Designing an antibody Fv against CutA

The target is CutA, a divalent-cation tolerance protein from Enterobacterales. The site considered here spans parts of its helices, strands and loops.

Target sequence: MSDRPVCDVVVILCTAPDESCAQRLAKLLLEMQLAACVTLLPGAQSLYYWEGRLEQQTEVQMLIKSDISHQQALLAHLKHHHPYETPELLVLPVVGGDSDYLTWLNASLR

Starting design: VH: QVQLVQSGAEVKKPGASVKVSCKAFGYTFTLRYIHWVRQAPGQGLEWVGWIDPNSGYTNYAQKFQGRVTMTRDTSISTAYMELSRLRSDDTAVYYCARAAGRRPGLGIWGQGTMVTVSS VL: DIQMTQSPSSVSASVGDRVTIACRASESIYNYLNWYQQRPGKAPQLLIYATDKLQSGVPSRFSGSGSGTDFTLTINSLQPEDFATYYCQQDYDGKLTFGGGTKLEIK

Structure prediction before any mutation:
Amino acid sequence: MSDRPVCDVVVILCTAPDESCAQRLAKLLLEMQLAACVTLLPGAQSLYYWEGRLEQQTEVQMLIKSDISHQQALLAHLKHHHPYETPELLVLPVVGGDSDYLTWLNASLR
Amino acid sequence: QVQLVQSGAEVKKPGASVKVSCKAFGYTFTLRYIHWVRQAPGQGLEWVGWIDPNSGYTNYAQKFQGRVTMTRDTSISTAYMELSRLRSDDTAVYYCARAAGRRPGLGIWGQGTMVTVSS
Amino acid sequence: DIQMTQSPSSVSASVGDRVTIACRASESIYNYLNWYQQRPGKAPQLLIYATDKLQSGVPSRFSGSGSGTDFTLTINSLQPEDFATYYCQQDYDGKLTFGGGTKLEIK
Repeated sequence: MSDRPVCDVVVILCTAPDESCAQRLAKLLLEMQLAACVTLLPGAQSLYYWEGRLEQQTEVQMLIKSDISHQQALLAHLKHHHPYETPELLVLPVVGGDSDYLTWLNASLR
Repeated sequence: QVQLVQSGAEVKKPGASVKVSCKAFGYTFTLRYIHWVRQAPGQGLEWVGWIDPNSGYTNYAQKFQGRVTMTRDTSISTAYMELSRLRSDDTAVYYCARAAGRRPGLGIWGQGTMVTVSS
Repeated sequence: DIQMTQSPSSVSASVGDRVTIACRASESIYNYLNWYQQRPGKAPQLLIYATDKLQSGVPSRFSGSGSGTDFTLTINSLQPEDFATYYCQQDYDGKLTFGGGTKLEIK
């Protein structure tokens, strides 16, 4: 069996309460070179129970492209600059992709 | 019920340090930041900083950077704020506070701790 | 740091009056603006968060409006219990900044 994944890239899912917040967080991660690319998807509807109450919020879904070696610092900075004190922060492993894109992605992180 | 209970009043001399405690009840202590806000007599509210009780990470207002240290003890659900090199203009009521919900806004406040700095 | 300026510093009004308090940020904070009420000798209480959302238990006579840099708290039918100091506060940049406060005195 192959014991090595083809890439070390991750996508981090994070929701922001609005586009202004999402852009601020995205710029922070890019300037620190903790993310190579952040895609912002406005118009998300989030439904969840919070302290016993059903909440419904319009949010922006962030798709944050980074790698395993920067993941811990990325999550910490994102959490501590996020206006929510318990924000959505999920890590999805990337199982593969276009080699040119992945090379560019890794070169963009420091 | 969710509540924050602070330590009692303190009288200090200039140059000393003070450490105020804030004990949390009725919720999971590590899930919410503890903010510290002060108010000098007859004056407005001034944010000092916050601590994330889960990690111990802190964020201080620039005015207090270098003089304030915020810590916590998760085993007793207690946050601490220590202010050093006290001056007479540090005389104030010091509040701890927590966000009311997931959204911004401090809806849960401690009763306040009066710190008096006098020669 | 983002500076918050409130006006007026104090206002006198009668029961039943409509009162408006202004708050201005030194740069855009979008809708990241909260309002607090503080009665003498008491801790502050959150009235409004995210510019215009009433905190649970706050009477509907309180309302908030604005965006960007200019924000307003309105009390539509002033009651005796509304005698207090009111503070605006921003939380856009991960730091909190309060306005200087507005003392509401009832004639």

Every statement about binding here rests on computed structures and outcomes, not on experiments. Binder residues are marked HC for the heavy chain or LC for the light chain, and unmarked residues belong to CutA. Numbering runs sequentially along each chain and follows no antibody scheme.

In the starting model, the HC loops meet Y48, W50, K79, H80 and the stretch from Y84 to T86, while the LC loops meet P17, D18, S20, R24 and P83. This design is the first running best, and substitutions carry forward only when a trial improves on the running best.

What do HC D52Y and HC R102Y do together? HC D52 hydrogen-bonds to H80, while HC R102 hydrogen-bonds to Y48 and lies against Y48, W50 and Y84. Predicted binding is much weaker, and the Fv cannot be placed reliably. A rigid ring may fit poorly at either position, but the trial does not show which.

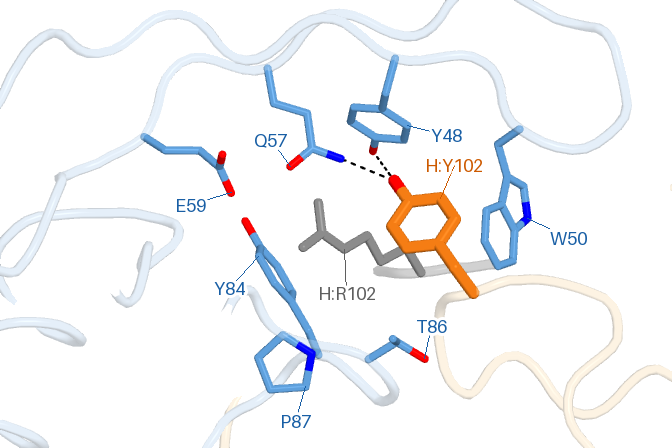
HC R102Y near Y48, W50 and Y84, with the old side chain in gray, the new one in orange and target residues in blue. Here and below, any dashes link polar atoms that lie close in one sampled model; the text goes by what most predictions agree on, which may be fewer bonds.

How does the design respond to HC Y33E with HC Y57D? HC Y33 hydrogen-bonds to the K79 backbone, rests on E85 and bonds to it through its own backbone; HC Y57 leans on H80. The predicted effect is strongly negative, with no dependable model of the complex. One plausible cause is repulsion between the new glutamate and E85.

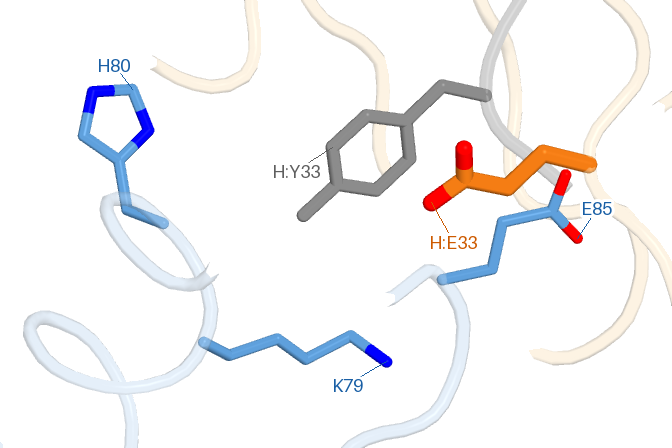
HC Y33E beside K79, H80 and E85.

What follows from HC W50E and HC R102D? The tryptophan sits against H80, and the arginine against Y48, W50 and Y84. The pair is predicted to be highly deleterious, and the binding geometry becomes uncertain. Smaller, acidic side chains probably cover these rings poorly.

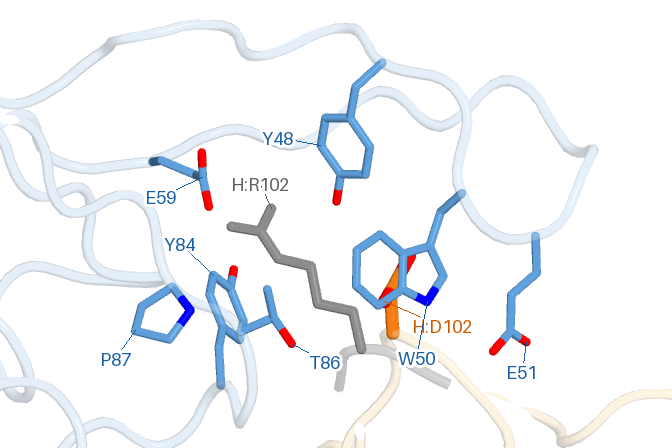
HC R102D, laid onto the earlier design's pose, near Y48, W50, E59 and Y84.

What if HC A100V accompanies HC R102I? HC A100 only grazes E51, while HC R102 occupies the aromatic patch. Predicted binding is about the same. The valine brushes W50 and E51; the isoleucine loses the Y48 hydrogen bond but packs against Y48 and Y84, with a backbone-to-backbone bond to E85. Nonpolar contact apparently can stand in for arginine here.

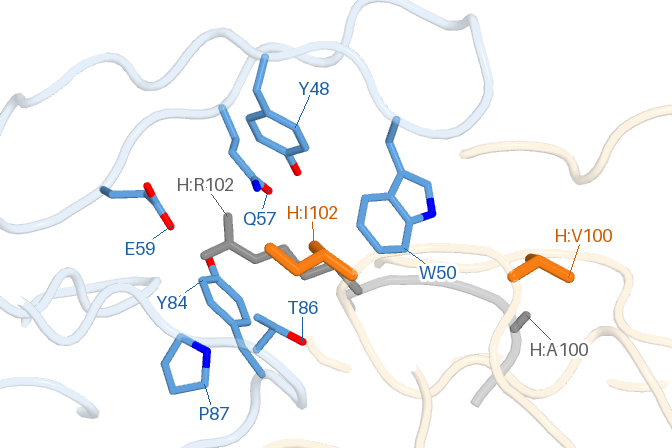
HC R102I and HC A100V with Y48, W50 and Y84.

Does LC Y30Q change anything? The tyrosine rests against S20. The substitution is predicted to be neutral. Glutamine hydrogen-bonds to S20 instead, which suggests that a polar contact and ring packing serve about equally beside this serine.

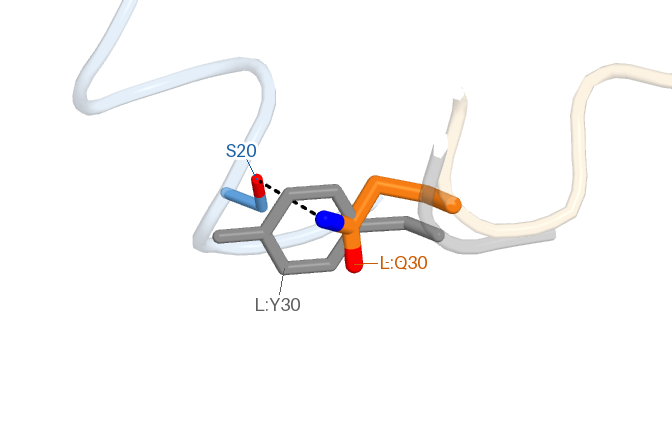
LC Y30Q next to S20.

How do HC Y33N and HC G101I fare? HC Y33 engages K79 and E85, and HC G101 makes only glancing contact with W50. Predicted binding is far weaker, and no trustworthy arrangement emerges. The loop may need glycine's small size or flexibility, though this trial alone cannot separate the substitutions.

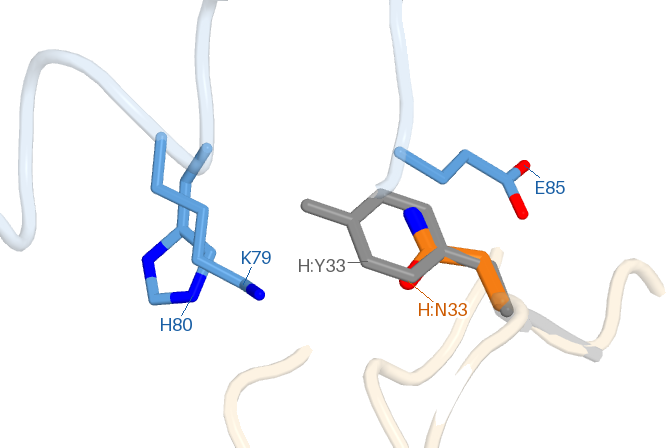
HC Y33N, laid onto the earlier design's pose, with K79, H80 and E85.

What comes of pairing HC A99R with LC Y32I? HC A99 just reaches E85, while LC Y32 covers P17, D18 and P83 and hydrogen-bonds to D18. The predicted effect is large and negative, leaving the Fv's position unresolved. Arginine may be too big for the alanine's space, or isoleucine may be a poor replacement for a ring that can bond to D18.

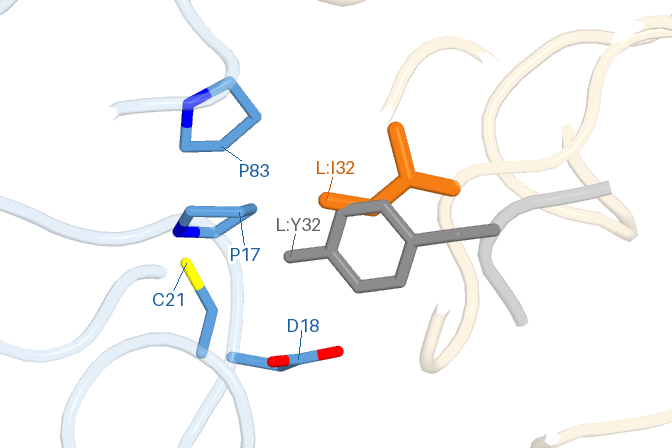
LC Y32I among P17, D18, C21 and P83.

What does HC Y33N do alone? It again replaces the tyrosine that touches K79 and E85. Predicted binding is essentially unchanged. Asparagine gives up the bond to K79 but keeps the packing and backbone bond with E85. Nearby, HC D52 trades its H80 bond for contact with K79, HC N59 meets H80, and HC P104 meets E85. This points to HC G101I, alone or in combination, as the likely problem in the earlier pair.

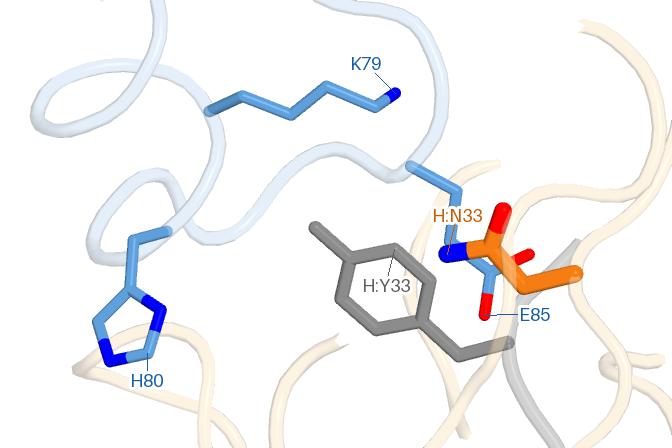
HC Y33N beside K79, H80 and E85.

What happens with HC R103F and LC Y92W? HC R103 skims Y84; LC Y92 hydrogen-bonds to S20 and meets R24 through packing and a backbone bond. The predicted effect is neutral. Phenylalanine lies against Q57 and Y84, tryptophan against S20, C21 and R24, and HC P104 against P83. The added packing may be offset by the loss of hydrogen bonds at LC position 92 and between HC H35 and E85.

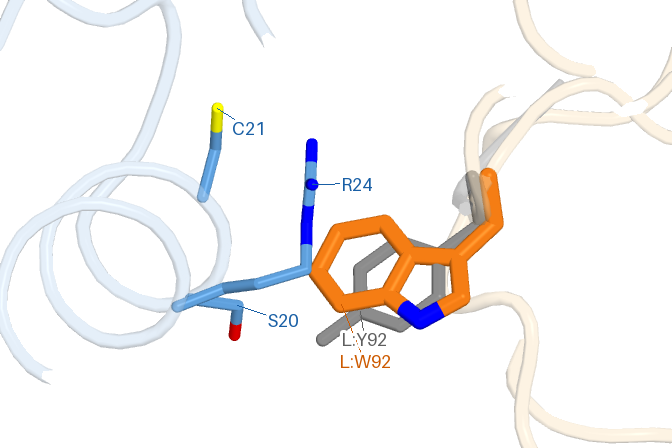
LC Y92W with S20, C21 and R24.

Does HC Y33F make a difference? It removes the hydroxyl from the tyrosine that bonds to the K79 backbone. Predicted binding stays about level. Phenylalanine packs against K79 and E85 and keeps the backbone bond to E85, while H80 exchanges contacts with HC D52 and HC Y57 for contacts with HC N59. As with asparagine, the E85 contacts survive and the hydroxyl seems dispensable.

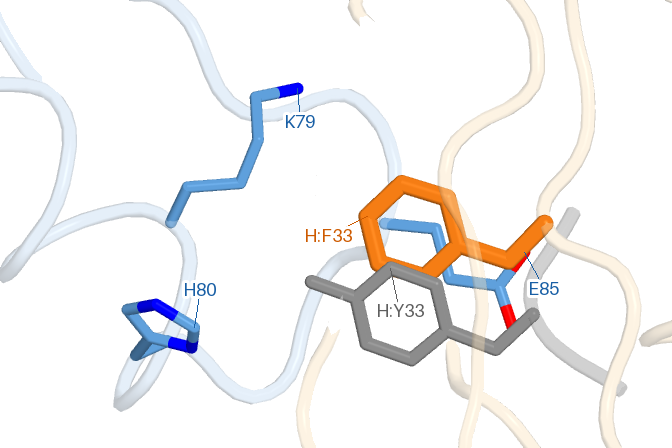
HC Y33F near K79, H80 and E85.

And what of LC Y92F? This tyrosine hydrogen-bonds to S20 and lies along R24. The change is predicted to be neutral. Phenylalanine retains the packing and backbone bond with R24, so the missing S20 bond probably contributes little.

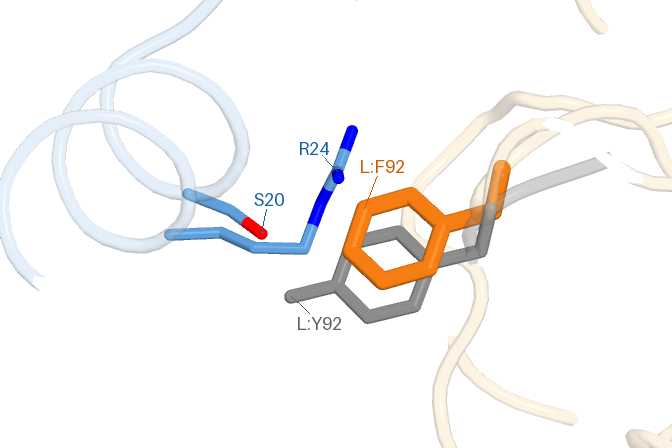
LC Y92F beside S20 and R24.

How does HC Y57D fare by itself? The tyrosine leans on H80. Predicted binding is stronger, and this design becomes the running best. Aspartate touches both K79 and H80, forming a salt bridge with the lysine and a hydrogen bond with the histidine. HC S55 gains a bond to K79, the HC T58 backbone gains one to H80, and HC D52 trades its H80 bond for contact with K79. A short acid seems to suit this basic, polar patch, which also makes HC Y33E the likelier liability in the earlier pairing.

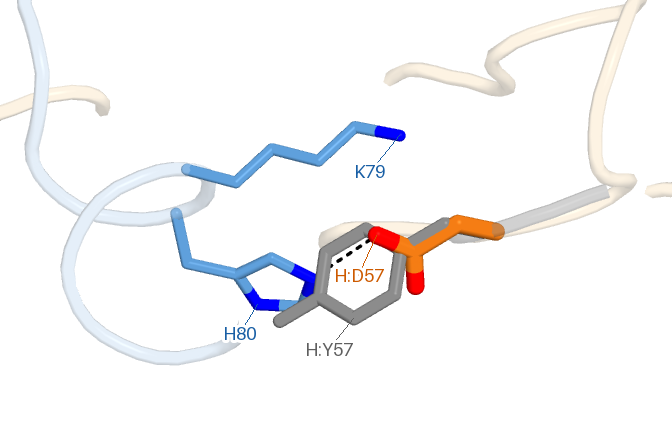
HC Y57D with K79 and H80, the old binder laid onto the new pose.

What do LC Y32H and LC D91T do on this background? LC Y32 covers P17, D18 and P83, whereas LC D91 hardly reaches P83. The pair is predicted to be beneficial, and both substitutions join the running best. Histidine preserves the proline packing and the D18 hydrogen bond, and threonine remains marginal. HC P104 settles against P83 and Y84, HC Y33 bonds to the T86 backbone, and HC R102 loses a backbone bond to E85. The local contacts do not explain the gain, and neither substitution can take sole credit.

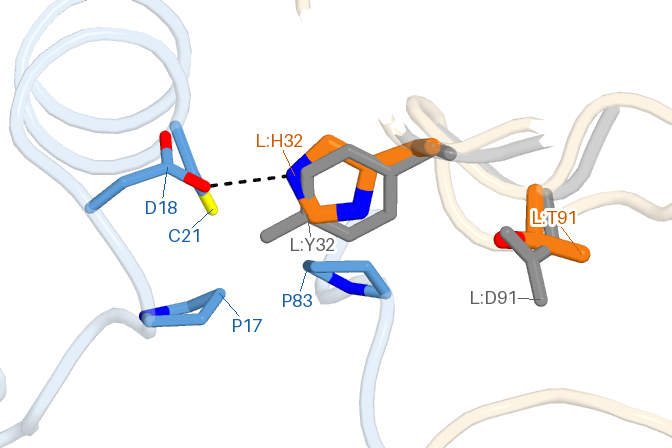
LC Y32H and LC D91T with P17, D18, C21 and P83.

What results from HC Y33N with HC P104Y? HC Y33 now contacts E85 and the T86 backbone, and HC P104 rests on P83 and Y84. Predicted binding is much weaker than for the running best. Asparagine holds on to E85, and the new tyrosine spans P83, Y84 and E85. Although HC R32 gains a salt bridge to E85 and HC R102 a bond to T86, both HC S55 and HC D57 let go of K79. Since HC Y33N is neutral on the starting design, the bulky ring may be shifting the Fv away from that lysine.

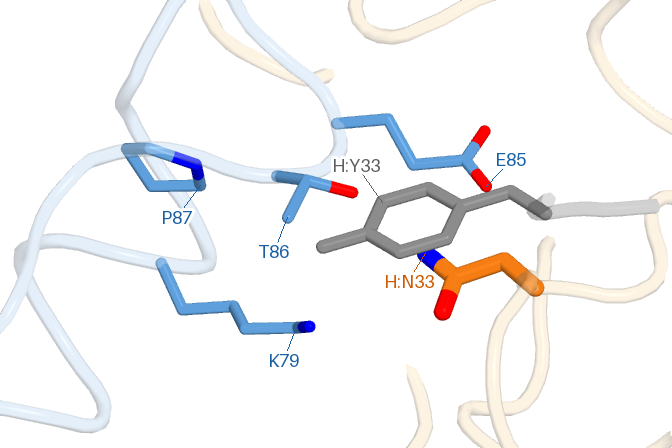
HC Y33N near K79, E85, T86 and P87.

How does HC P104A compare? It replaces the same proline against P83 and Y84. The predicted effect is neutral, so the running best stands. Alanine only brushes P83 and E85, while HC R102 regains its backbone bond to E85. The proline's packing appears to be replaceable.

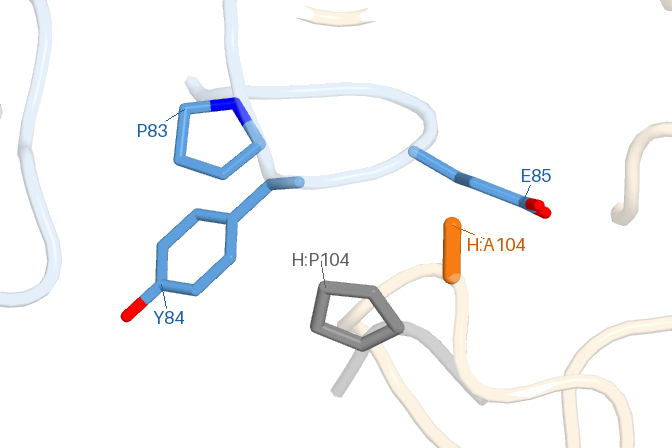
HC P104A beside P83, Y84 and E85.

What about HC A100T with HC P104K? The alanine grazes E51, and the proline lies on P83 and Y84. The predicted effect is positive, and both substitutions are kept. Threonine makes only faint contact with W50 and E51. Lysine hydrogen-bonds to the H82 backbone and lies along E85, and the HC R102 backbone bond to E85 returns. A flexible, positive side chain plausibly suits a backbone carbonyl near an acid, although its contribution is not isolated from the threonine's.

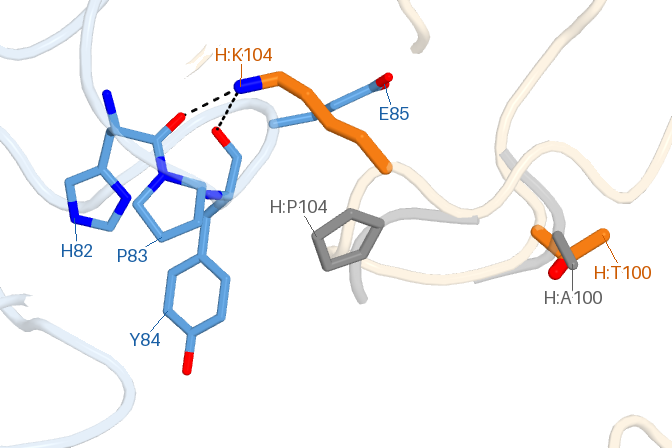
HC P104K and HC A100T with H82, P83, Y84 and E85.

The best design overall carries HC Y57D, HC A100T, HC P104K, LC Y32H and LC D91T. Its predicted binding is far stronger than that of the starting design, and its interface is modelled with confidence.

Final design: VH: QVQLVQSGAEVKKPGASVKVSCKAFGYTFTLRYIHWVRQAPGQGLEWVGWIDPNSGDTNYAQKFQGRVTMTRDTSISTAYMELSRLRSDDTAVYYCARATGRRKGLGIWGQGTMVTVSS VL: DIQMTQSPSSVSASVGDRVTIACRASESIYNHLNWYQQRPGKAPQLLIYATDKLQSGVPSRFSGSGSGTDFTLTINSLQPEDFATYYCQQTYDGKLTFGGGTKLEIK

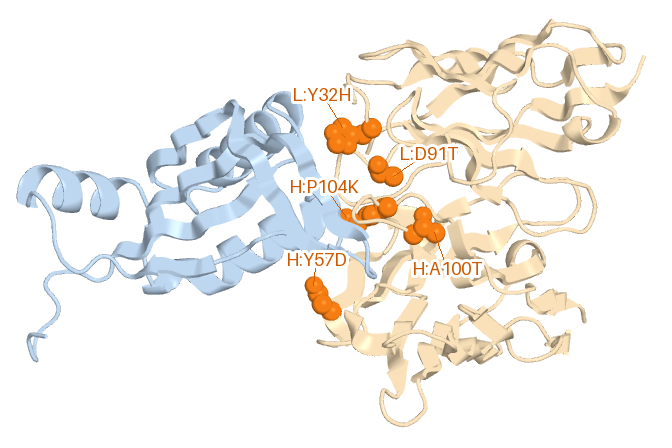
The whole final complex, with CutA in pale blue, the Fv in pale orange and the side chains that differ from the start as orange spheres.

The predictions favor a binder that meets K79 and H80 with short acidic and polar side chains. HC D57 is the clearest case, supported in the final model by HC D52, HC S55 and HC N59, with HC W50 packing alongside. Around H82 to E85, they favor hydrogen-bond donors such as HC H35 and HC K104, the latter tested only with HC T100. HC position 33 keeps its E85 contacts as tyrosine, phenylalanine or asparagine on the starting design.

The aromatic patch of Y48, W50 and Y84 appears to want aliphatic surface at HC position 102, from arginine or isoleucine. In the final model that arginine also pairs with E59, while HC R32 and HC R98 pair with E51. On the light chain, the predictions favor a ring that can bond to D18 at LC position 32, best as histidine alongside LC T91. They accept different aromatics against R24 at LC position 92, and tyrosine or glutamine at LC position 30.

The predictions disfavor designs with acids at HC positions 33, 50 or 102, tyrosine at HC positions 52, 102 or 104, arginine at HC position 99, or isoleucine at HC position 101 or LC position 32. Each of these warnings comes from a paired substitution, so each marks a risk without proving an individual cause.